Engineer: The target is a cold-shock protein from Bacteroidota: MSPENIPLGIPKLENLPVDPIRSGTVTFFNESKGYGFIRDAQTQESLFVHVNGIAEQIKEGNTVTFQVEKGAKGLNAVKVKRLAK

The starting binder is a nanobody: EVQLVESGGGLVQAGDSLRLSCTASGRTVSSLNVAWFRQAPGKEREFVSVIFLEDGYTDYADSVRGRFSISADSAKNTVYLQMNSLKPEDTAVYYCAVTSGDEMPYINNEDDYDHWGQGTQVTVSS

Modelled complex:
Amino acid sequence: MSPENIPLGIPKLENLPVDPIRSGTVTFFNESKGYGFIRDAQTQESLFVHVNGIAEQIKEGNTVTFQVEKGAKGLNAVKVKRLAK
Amino acid sequence: EVQLVESGGGLVQAGDSLRLSCTASGRTVSSLNVAWFRQAPGKEREFVSVIFLEDGYTDYADSVRGRFSISADSAKNTVYLQMNSLKPEDTAVYYCAVTSGDEMPYINNEDDYDHWGQGTQVTVSS
């Protein structure tokens, strides 16, 4: 991945290339409220996820893949897919 | 209107522990999302920790994970930040902040927090 192709989703590891497909762990998910958070395994940042950005049902503790998208208030996880269990 | 008062700051040495308190009045904390932020002189204010009291969710900035612990005592309308293994880089003014609504906060975005305390100074000498 070339640095010029990295989406605007700057990790704490400044100036390092970021894989467009990220992996992480669901740290919080409230199905009735329709949102949760995912900890990015590479950057250790918590990313907001809305239920509309999730392809499969997820719960706290799941390992997922996702992409980063800029939302109105910050960075969101989208296209979230459960990797295991 | 909610008001927040931080306390428990002080001067300690590296390796020491401190517990900060954030006491709310005007509203119960049990329906709030409460966060700690800190600001060292000349630096931007940064996220430290959050607790969603209704949901039981807690989270931490990577720089403090494993050393700091956030908790609450609803009977005292108070949120605590237990700070262990303090380092000189933890020196800062610590602020508690809350959301006043049912909105889903971006936990590390200070613009999502509606009310802030005045801050309590923590100084860690080597």

Where do they meet?

Analyst: The nanobody's CDR2 and CDR3 loops cover the target's strands around Phe28, Tyr35, Phe37 and Phe48, and reach its loop residues Lys33 and Lys73. Numbering is sequential, not by an antibody scheme. Every structure and outcome here is predicted, and none is measured.

Engineer: Binder Pro105 grazes target Phe37, while binder Tyr106 rests on target Phe48, Lys73 and Gly74 and hydrogen-bonds to Asn76. How do Pro105 to Arg and Tyr106 to Lys together affect affinity?

Analyst: Predicted affinity decreases, with no reliable placement of the binder. Trading rings for positive charges near target Lys73 may be unfavorable.

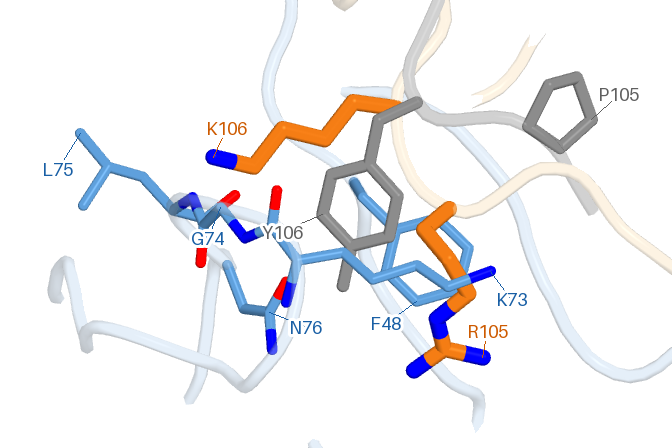
Pro105 to Arg and Tyr106 to Lys overlaid on the earlier pose, with old side chains gray, new ones orange, and target residues including Phe48 and Lys73 blue. Here and below, any dashes link polar atoms that lie close in one sampled model; only those that persist from model to model count as bonds in the text.

Engineer: Binder Asp55 touches target Phe28, hydrogen-bonds to Asn30 and salt-bridges Lys33. Binder Tyr57 covers target Thr27, Phe28 and Phe37. Does Asp55 to Asn with Tyr57 to Arg match, exceed or fall short of the baseline, our best design so far?

Analyst: It is predicted to fall short. Its contacts are uncertain, but losing both a negative charge and a ring against the target's aromatics could explain that.

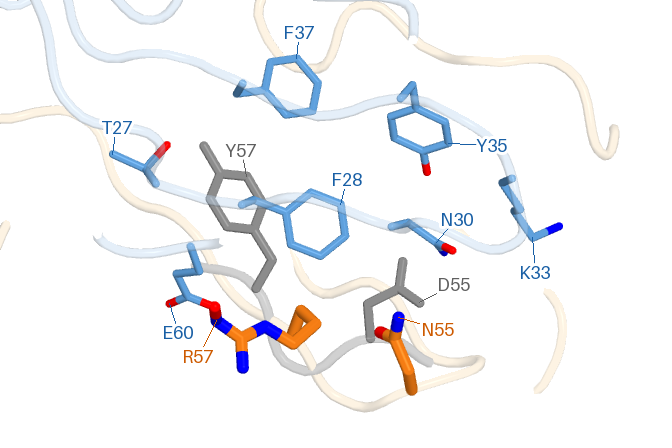
Asp55 to Asn and Tyr57 to Arg, near target Phe28, Lys33 and Phe37.

Engineer: At the same positions, is Asp55 to Tyr with Tyr57 to His a gain or a loss?

Analyst: Seemingly a loss, with no dependable modelled arrangement. Histidine keeps a ring, but a smaller, more polar one, and tyrosine cannot replace aspartate's charge.

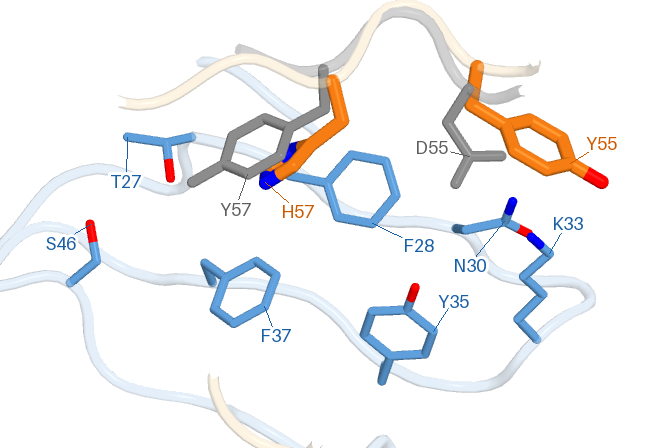
Asp55 to Tyr and Tyr57 to His on the earlier pose, near target Phe28, Asn30 and Phe37.

Engineer: Binder Asp59 salt-bridges target Arg39 and hydrogen-bonds to Ser46, and binder Tyr106 bonds to target Asn76. Would Asp59 to Asn with Tyr106 to Phe compromise the hold?

Analyst: Likely so, by the prediction, which settles on no clear pose. Both swaps roughly preserve shape, suggesting that the missing charge or hydroxyl matters.

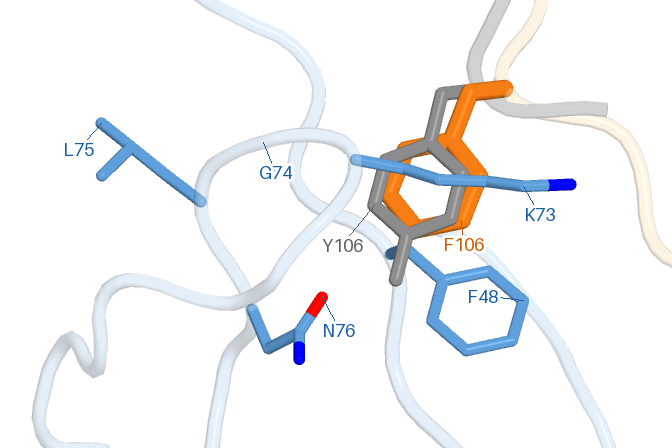
Tyr106 to Phe, near target Phe48, Lys73 and Asn76.

Engineer: Binder Tyr57 and Ile107 both contact target Phe37. True or false: Tyr57 to Leu with Ile107 to Tyr favors binding.

Analyst: False; it is expected to disfavor binding. The geometry is unresolved, though removing one ring and adding another may spoil the fit around that phenylalanine.

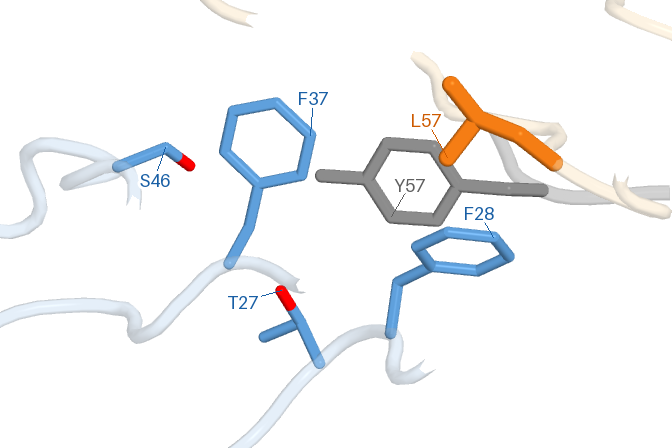
Tyr57 to Leu, near target Thr27, Phe28 and Phe37.

Engineer: Binder Tyr106 lies against target Lys73, whose backbone hydrogen-bonds to binder Asn109. Where does Tyr106 to Pro with Asn109 to His land?

Analyst: Below the baseline, with no trustworthy predicted contacts. Proline removes the aromatic ring and restricts the backbone, and histidine may not reproduce asparagine's bond.

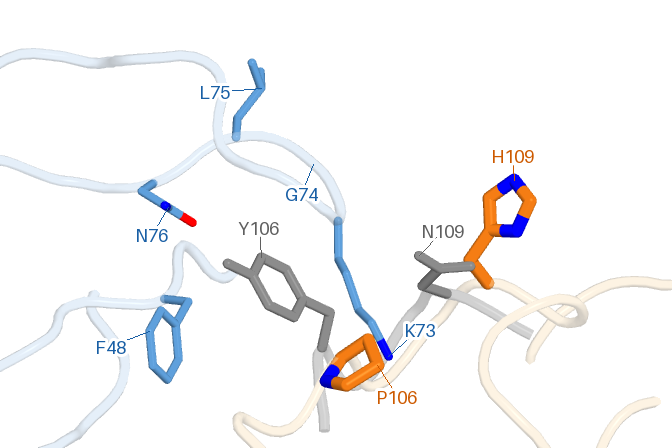
Tyr106 to Pro and Asn109 to His, near target Phe48, Lys73 and Gly74.

Engineer: Binder Glu54 salt-bridges target Lys33, and binder Tyr57 sits on the target's aromatic patch. Evaluate Glu54 to Ile with Tyr57 to Gly.

Analyst: Computed affinity decreases, and the binder's position is uncertain. Isoleucine cannot pair with a charge and glycine has no side chain for packing, so either could be responsible.

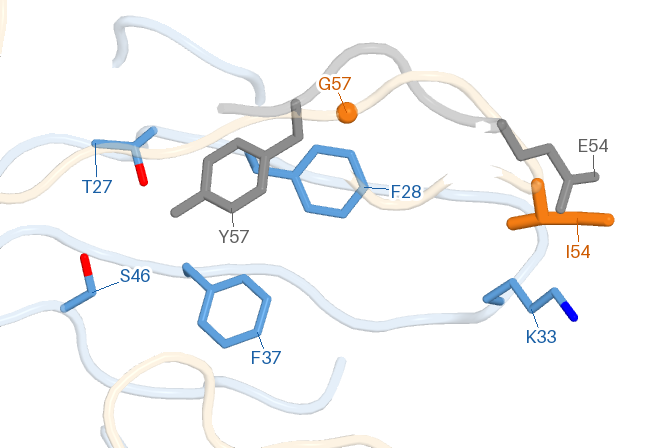
Glu54 to Ile and Tyr57 to Gly, near target Phe28, Lys33 and Phe37.

Engineer: Binder Phe52 meets target Phe28 and Phe37, while binder Asp111 has no lasting contact. Does Phe52 to Tyr with Asp111 to Arg retain the baseline's binding?

Analyst: It falls short in the prediction, without a clear pose to explain why. Burying a hydroxyl or reversing a CDR3 charge might be costly.

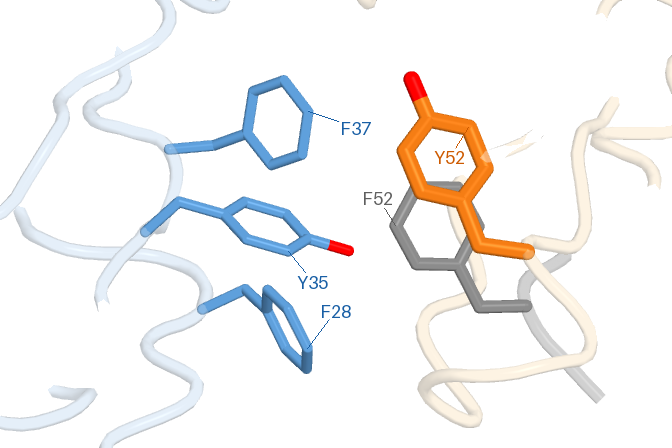
Phe52 to Tyr, near target Phe28, Tyr35 and Phe37.

Engineer: Binder Glu103 makes no consistent contact, whereas binder Tyr106 engages target Phe48, Lys73, Gly74 and Asn76. Is Glu103 to Asp with Tyr106 to His a gain or a loss?

Analyst: A predicted gain, and both swaps enter the baseline. His106 keeps tyrosine's contacts, including the hydrogen bond, and Asp103 brushes target Tyr35. Binder Asp112 gains packing against target Lys73, while binder Asp55 loses its salt bridge to target Lys33. A compact ring that can hydrogen-bond may suit this spot, but the trial does not separate the swaps.

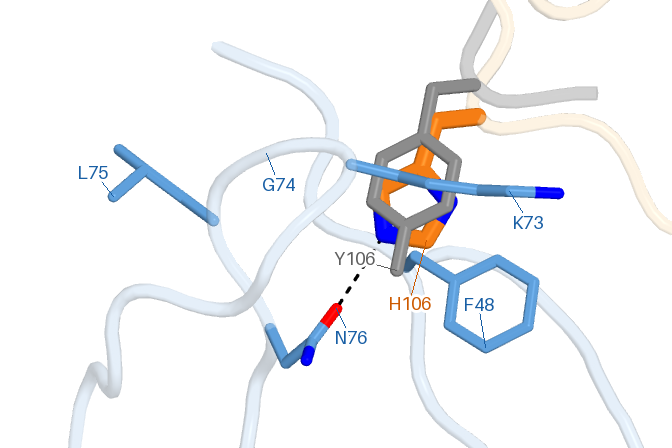
Tyr106 to His, near target Phe48, Lys73 and Asn76.

Engineer: Binder Met104 now touches target Lys33, Tyr35 and Phe48, the last shared with binder His106. Would Met104 to Phe with His106 to Tyr compromise the hold?

Analyst: Yes, the modelled hold weakens. Phe104 reaches only target Tyr35, and Tyr106 misses target Gly74. The binder also loses Asp59's salt bridge, Asp112's packing and Gly101's backbone hydrogen bond to target Lys33. Bulkier rings may shift how the loop sits.

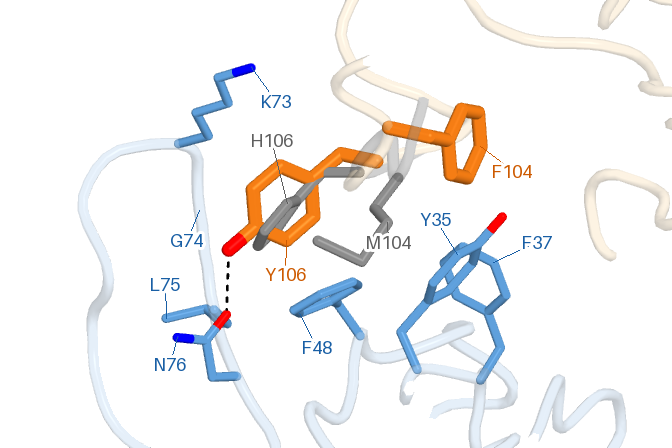
Met104 to Phe and His106 to Tyr, near target Tyr35, Phe48 and Lys73.

Engineer: Binder Asp59 bonds to target Arg39 and Ser46, and binder Pro105 skims target Tyr35, Phe37 and Phe48. True or false: Asp59 to Gly with Pro105 to Ala favors binding.

Analyst: False; predicted binding is far worse, and no convincing complex emerges. Glycine gives up aspartate's polar bonds, and both swaps may loosen the backbone.

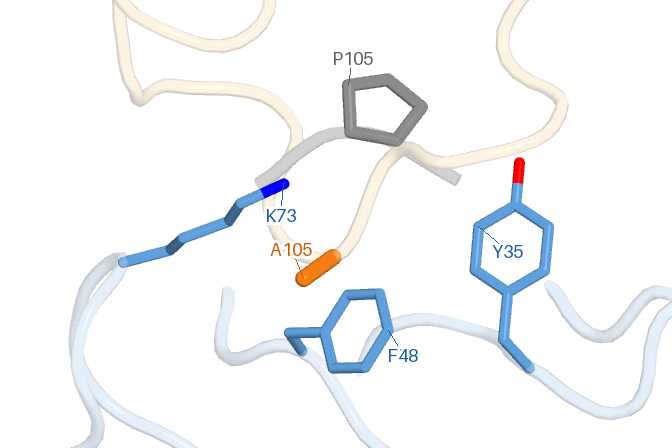
Pro105 to Ala on the earlier pose, near target Tyr35, Phe48 and Lys73.

Engineer: Binder Gly101 bonds through its backbone to target Lys33, and binder Asp112 touches and salt-bridges target Lys73. Where does Gly101 to Ala with Asp112 to Ser land?

Analyst: Above the baseline in predicted binding, so both carry forward. Ala101 keeps the backbone bond, while Ser112 has no persistent contact. The contacts do not explain the gain, although alanine might steady the loop.

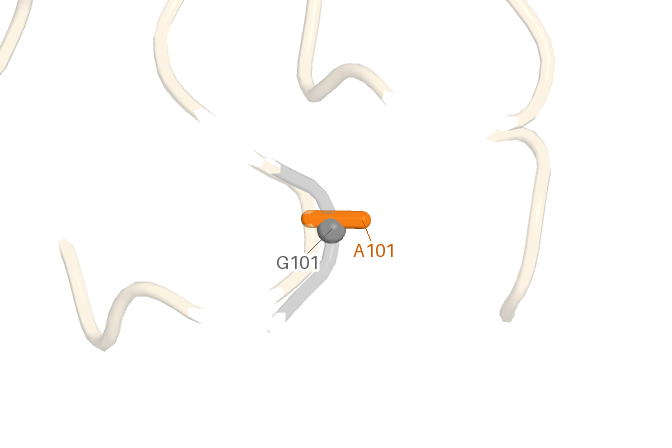
Gly101 to Ala, with no target residue close enough to be drawn.

Engineer: Binder Met104 rests on target Tyr35 and Phe48, and binder His106 spans target Phe48, Lys73, Gly74 and Asn76. What do Met104 to Phe and His106 to Asp do to affinity?

Analyst: Predicted affinity drops sharply. Phe104 keeps methionine's partners. Asp106 touches target Gly74 and bonds backbone to backbone with Lys73, but loses Phe48 and Asn76, plausibly for want of a ring's surface and reach. Elsewhere, binder Phe52 leaves target Phe28, binder Ala101 loses its bond, and binder Asp55 trades target Asn30 for Lys33 and Tyr35.

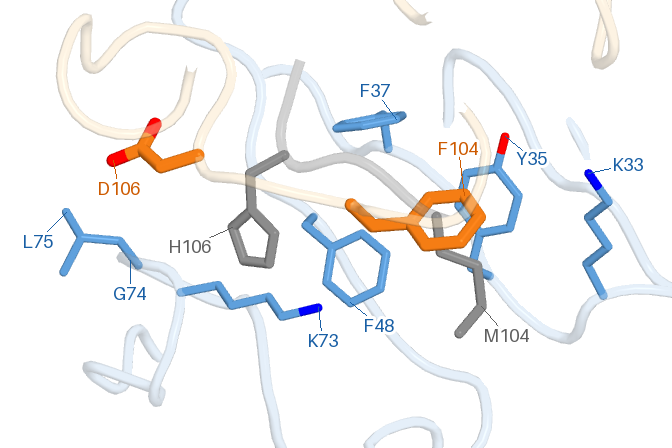
Met104 to Phe and His106 to Asp, near target Tyr35, Phe48 and Lys73.

Engineer: From those same baseline contacts, does Met104 to Val with His106 to Tyr match, exceed or fall short?

Analyst: It is computed to fall short. Val104 still meets target Tyr35 and Phe48, and Tyr106 keeps histidine's contacts while adding packing against target Asn76. The contacts leave this loss unexplained.

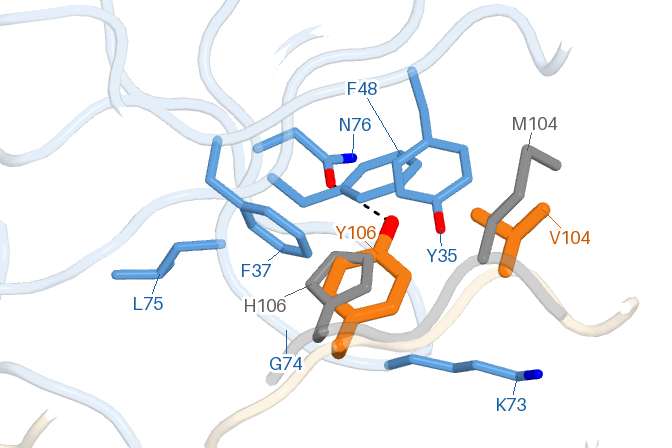
Met104 to Val and His106 to Tyr, near target Tyr35, Phe48 and Asn76.

Engineer: Binder Val29, in CDR1, has no stable target contact, and binder Ile107 touches target Phe37 and Ser46. Is Val29 to Ile with Ile107 to Leu a gain or a loss?

Analyst: Seemingly a gain in modelled binding, and both join the baseline. Ile29 stays off the target, and Leu107 keeps only target Phe37. No new contact accounts for this; leucine's branching may fit better, or Ile29 may help indirectly.

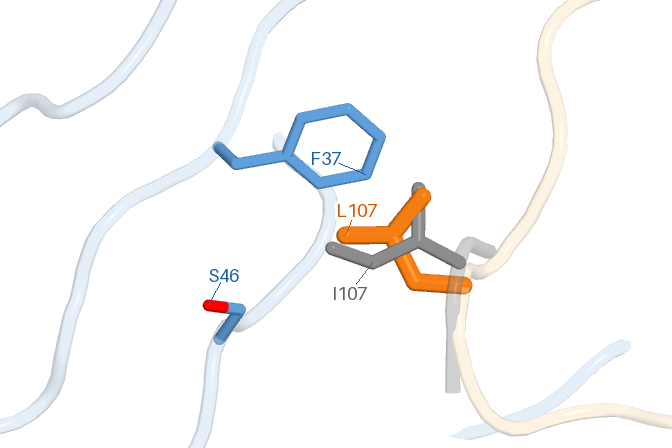
Ile107 to Leu, near target Phe37 and Ser46.

Engineer: Binder Glu54 pairs with target Lys33, and binder Leu107 leans on target Phe37. Would Glu54 to Gln with Leu107 to Lys compromise the hold?

Analyst: Yes, severely, by the prediction. Gln54 only grazes target Lys33. Lys107 keeps target Phe37 and hydrogen-bonds to Ser46, which loses its bond to binder Asp59. Binder Tyr57 and Asp62 lose target Thr27 and Gln44, respectively. The missing salt bridge and a charge in a nonpolar spot are both plausible causes.

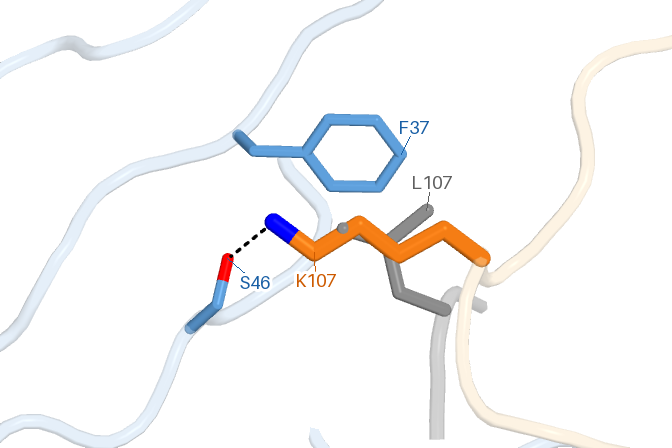
Leu107 to Lys, near target Phe37 and Ser46.

Engineer: Binder Asp55 contacts target Phe28 and Asn30, and binder Tyr57 covers target Thr27, Phe28 and Phe37. True or false: Asp55 to Phe with Tyr57 to Ile favors binding.

Analyst: False; expected binding is much poorer, with no reliable pose. Hydrophobic bulk alone seems a poor substitute for aspartate's hydrogen bond and tyrosine's flat face.

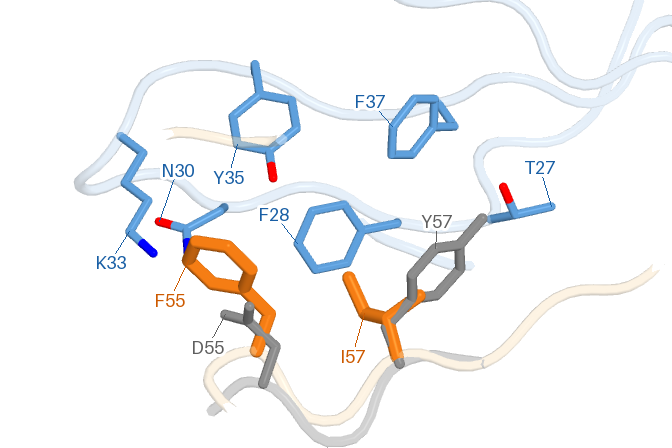
Asp55 to Phe and Tyr57 to Ile on the earlier pose, near target Phe28, Asn30 and Phe37.

Engineer: Binder Ala101 has its backbone bond to target Lys33, and binder Met104 now reaches target Tyr35, Phe48 and His50. Where does Ala101 to Ser with Met104 to Pro land?

Analyst: Below the baseline, as modelled. Ser101 keeps the bond, but Pro104 misses target His50, and binder Pro105 comes off target Tyr35. Proline may be too short and stiff at 104.

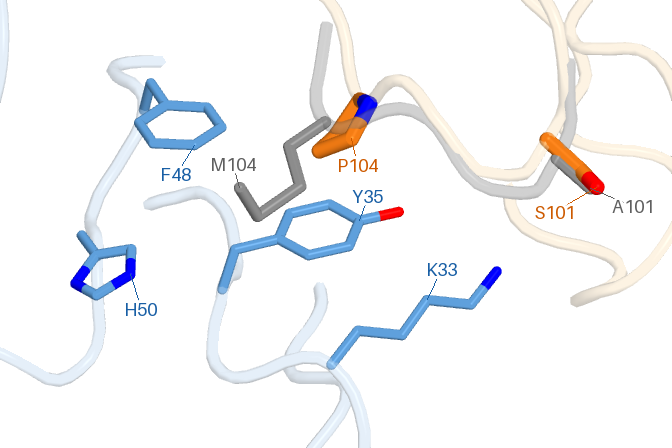
Ala101 to Ser and Met104 to Pro, near target Lys33, Tyr35, Phe48 and His50.

Engineer: Which design is best overall?

Analyst: The one carrying Val29 to Ile, Gly101 to Ala, Glu103 to Asp, Tyr106 to His, Ile107 to Leu and Asp112 to Ser. It has a confidently modelled interface and is predicted to bind far better than the start: EVQLVESGGGLVQAGDSLRLSCTASGRTISSLNVAWFRQAPGKEREFVSVIFLEDGYTDYADSVRGRFSISADSAKNTVYLQMNSLKPEDTAVYYCAVTSADDMPHLNNEDSYDHWGQGTQVTVSS

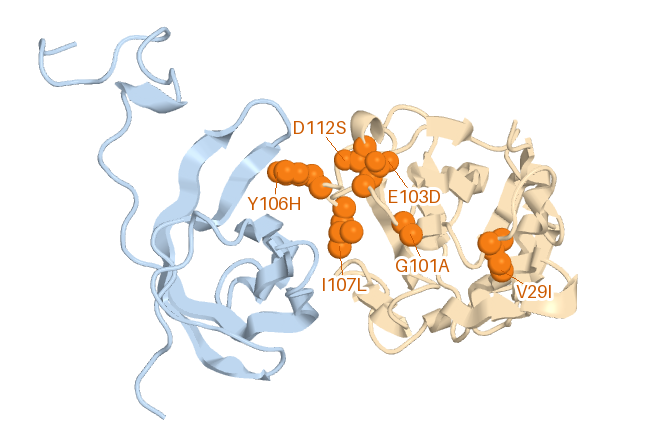
The whole final complex, with the target pale blue, the binder pale orange and side chains that differ from the start as orange spheres.

Engineer: What does this target want from a binder?

Analyst: The predictions favor covering its aromatic face with rings at binder Phe52 and Tyr57, a long, flexible Met104 beside Pro105, and a nonpolar Leu107. At binder 106 they favor histidine, a small ring that meets target Phe48 while hydrogen-bonding to Asn76.

Around that core, they favor acidic binder Glu54, Asp55 and Asp59 facing target Lys33, Asn30 and Arg39, respectively. Binder Ala101 and Asn109 add hydrogen bonds to the target's loops, while the salt bridge to target Lys73 appears dispensable.

They disfavor stripping the CDR2 acids, replacing Tyr57, or putting charges at binder positions 105 to 107. Every trial pairs its swaps, so each preference for a single position remains an inference.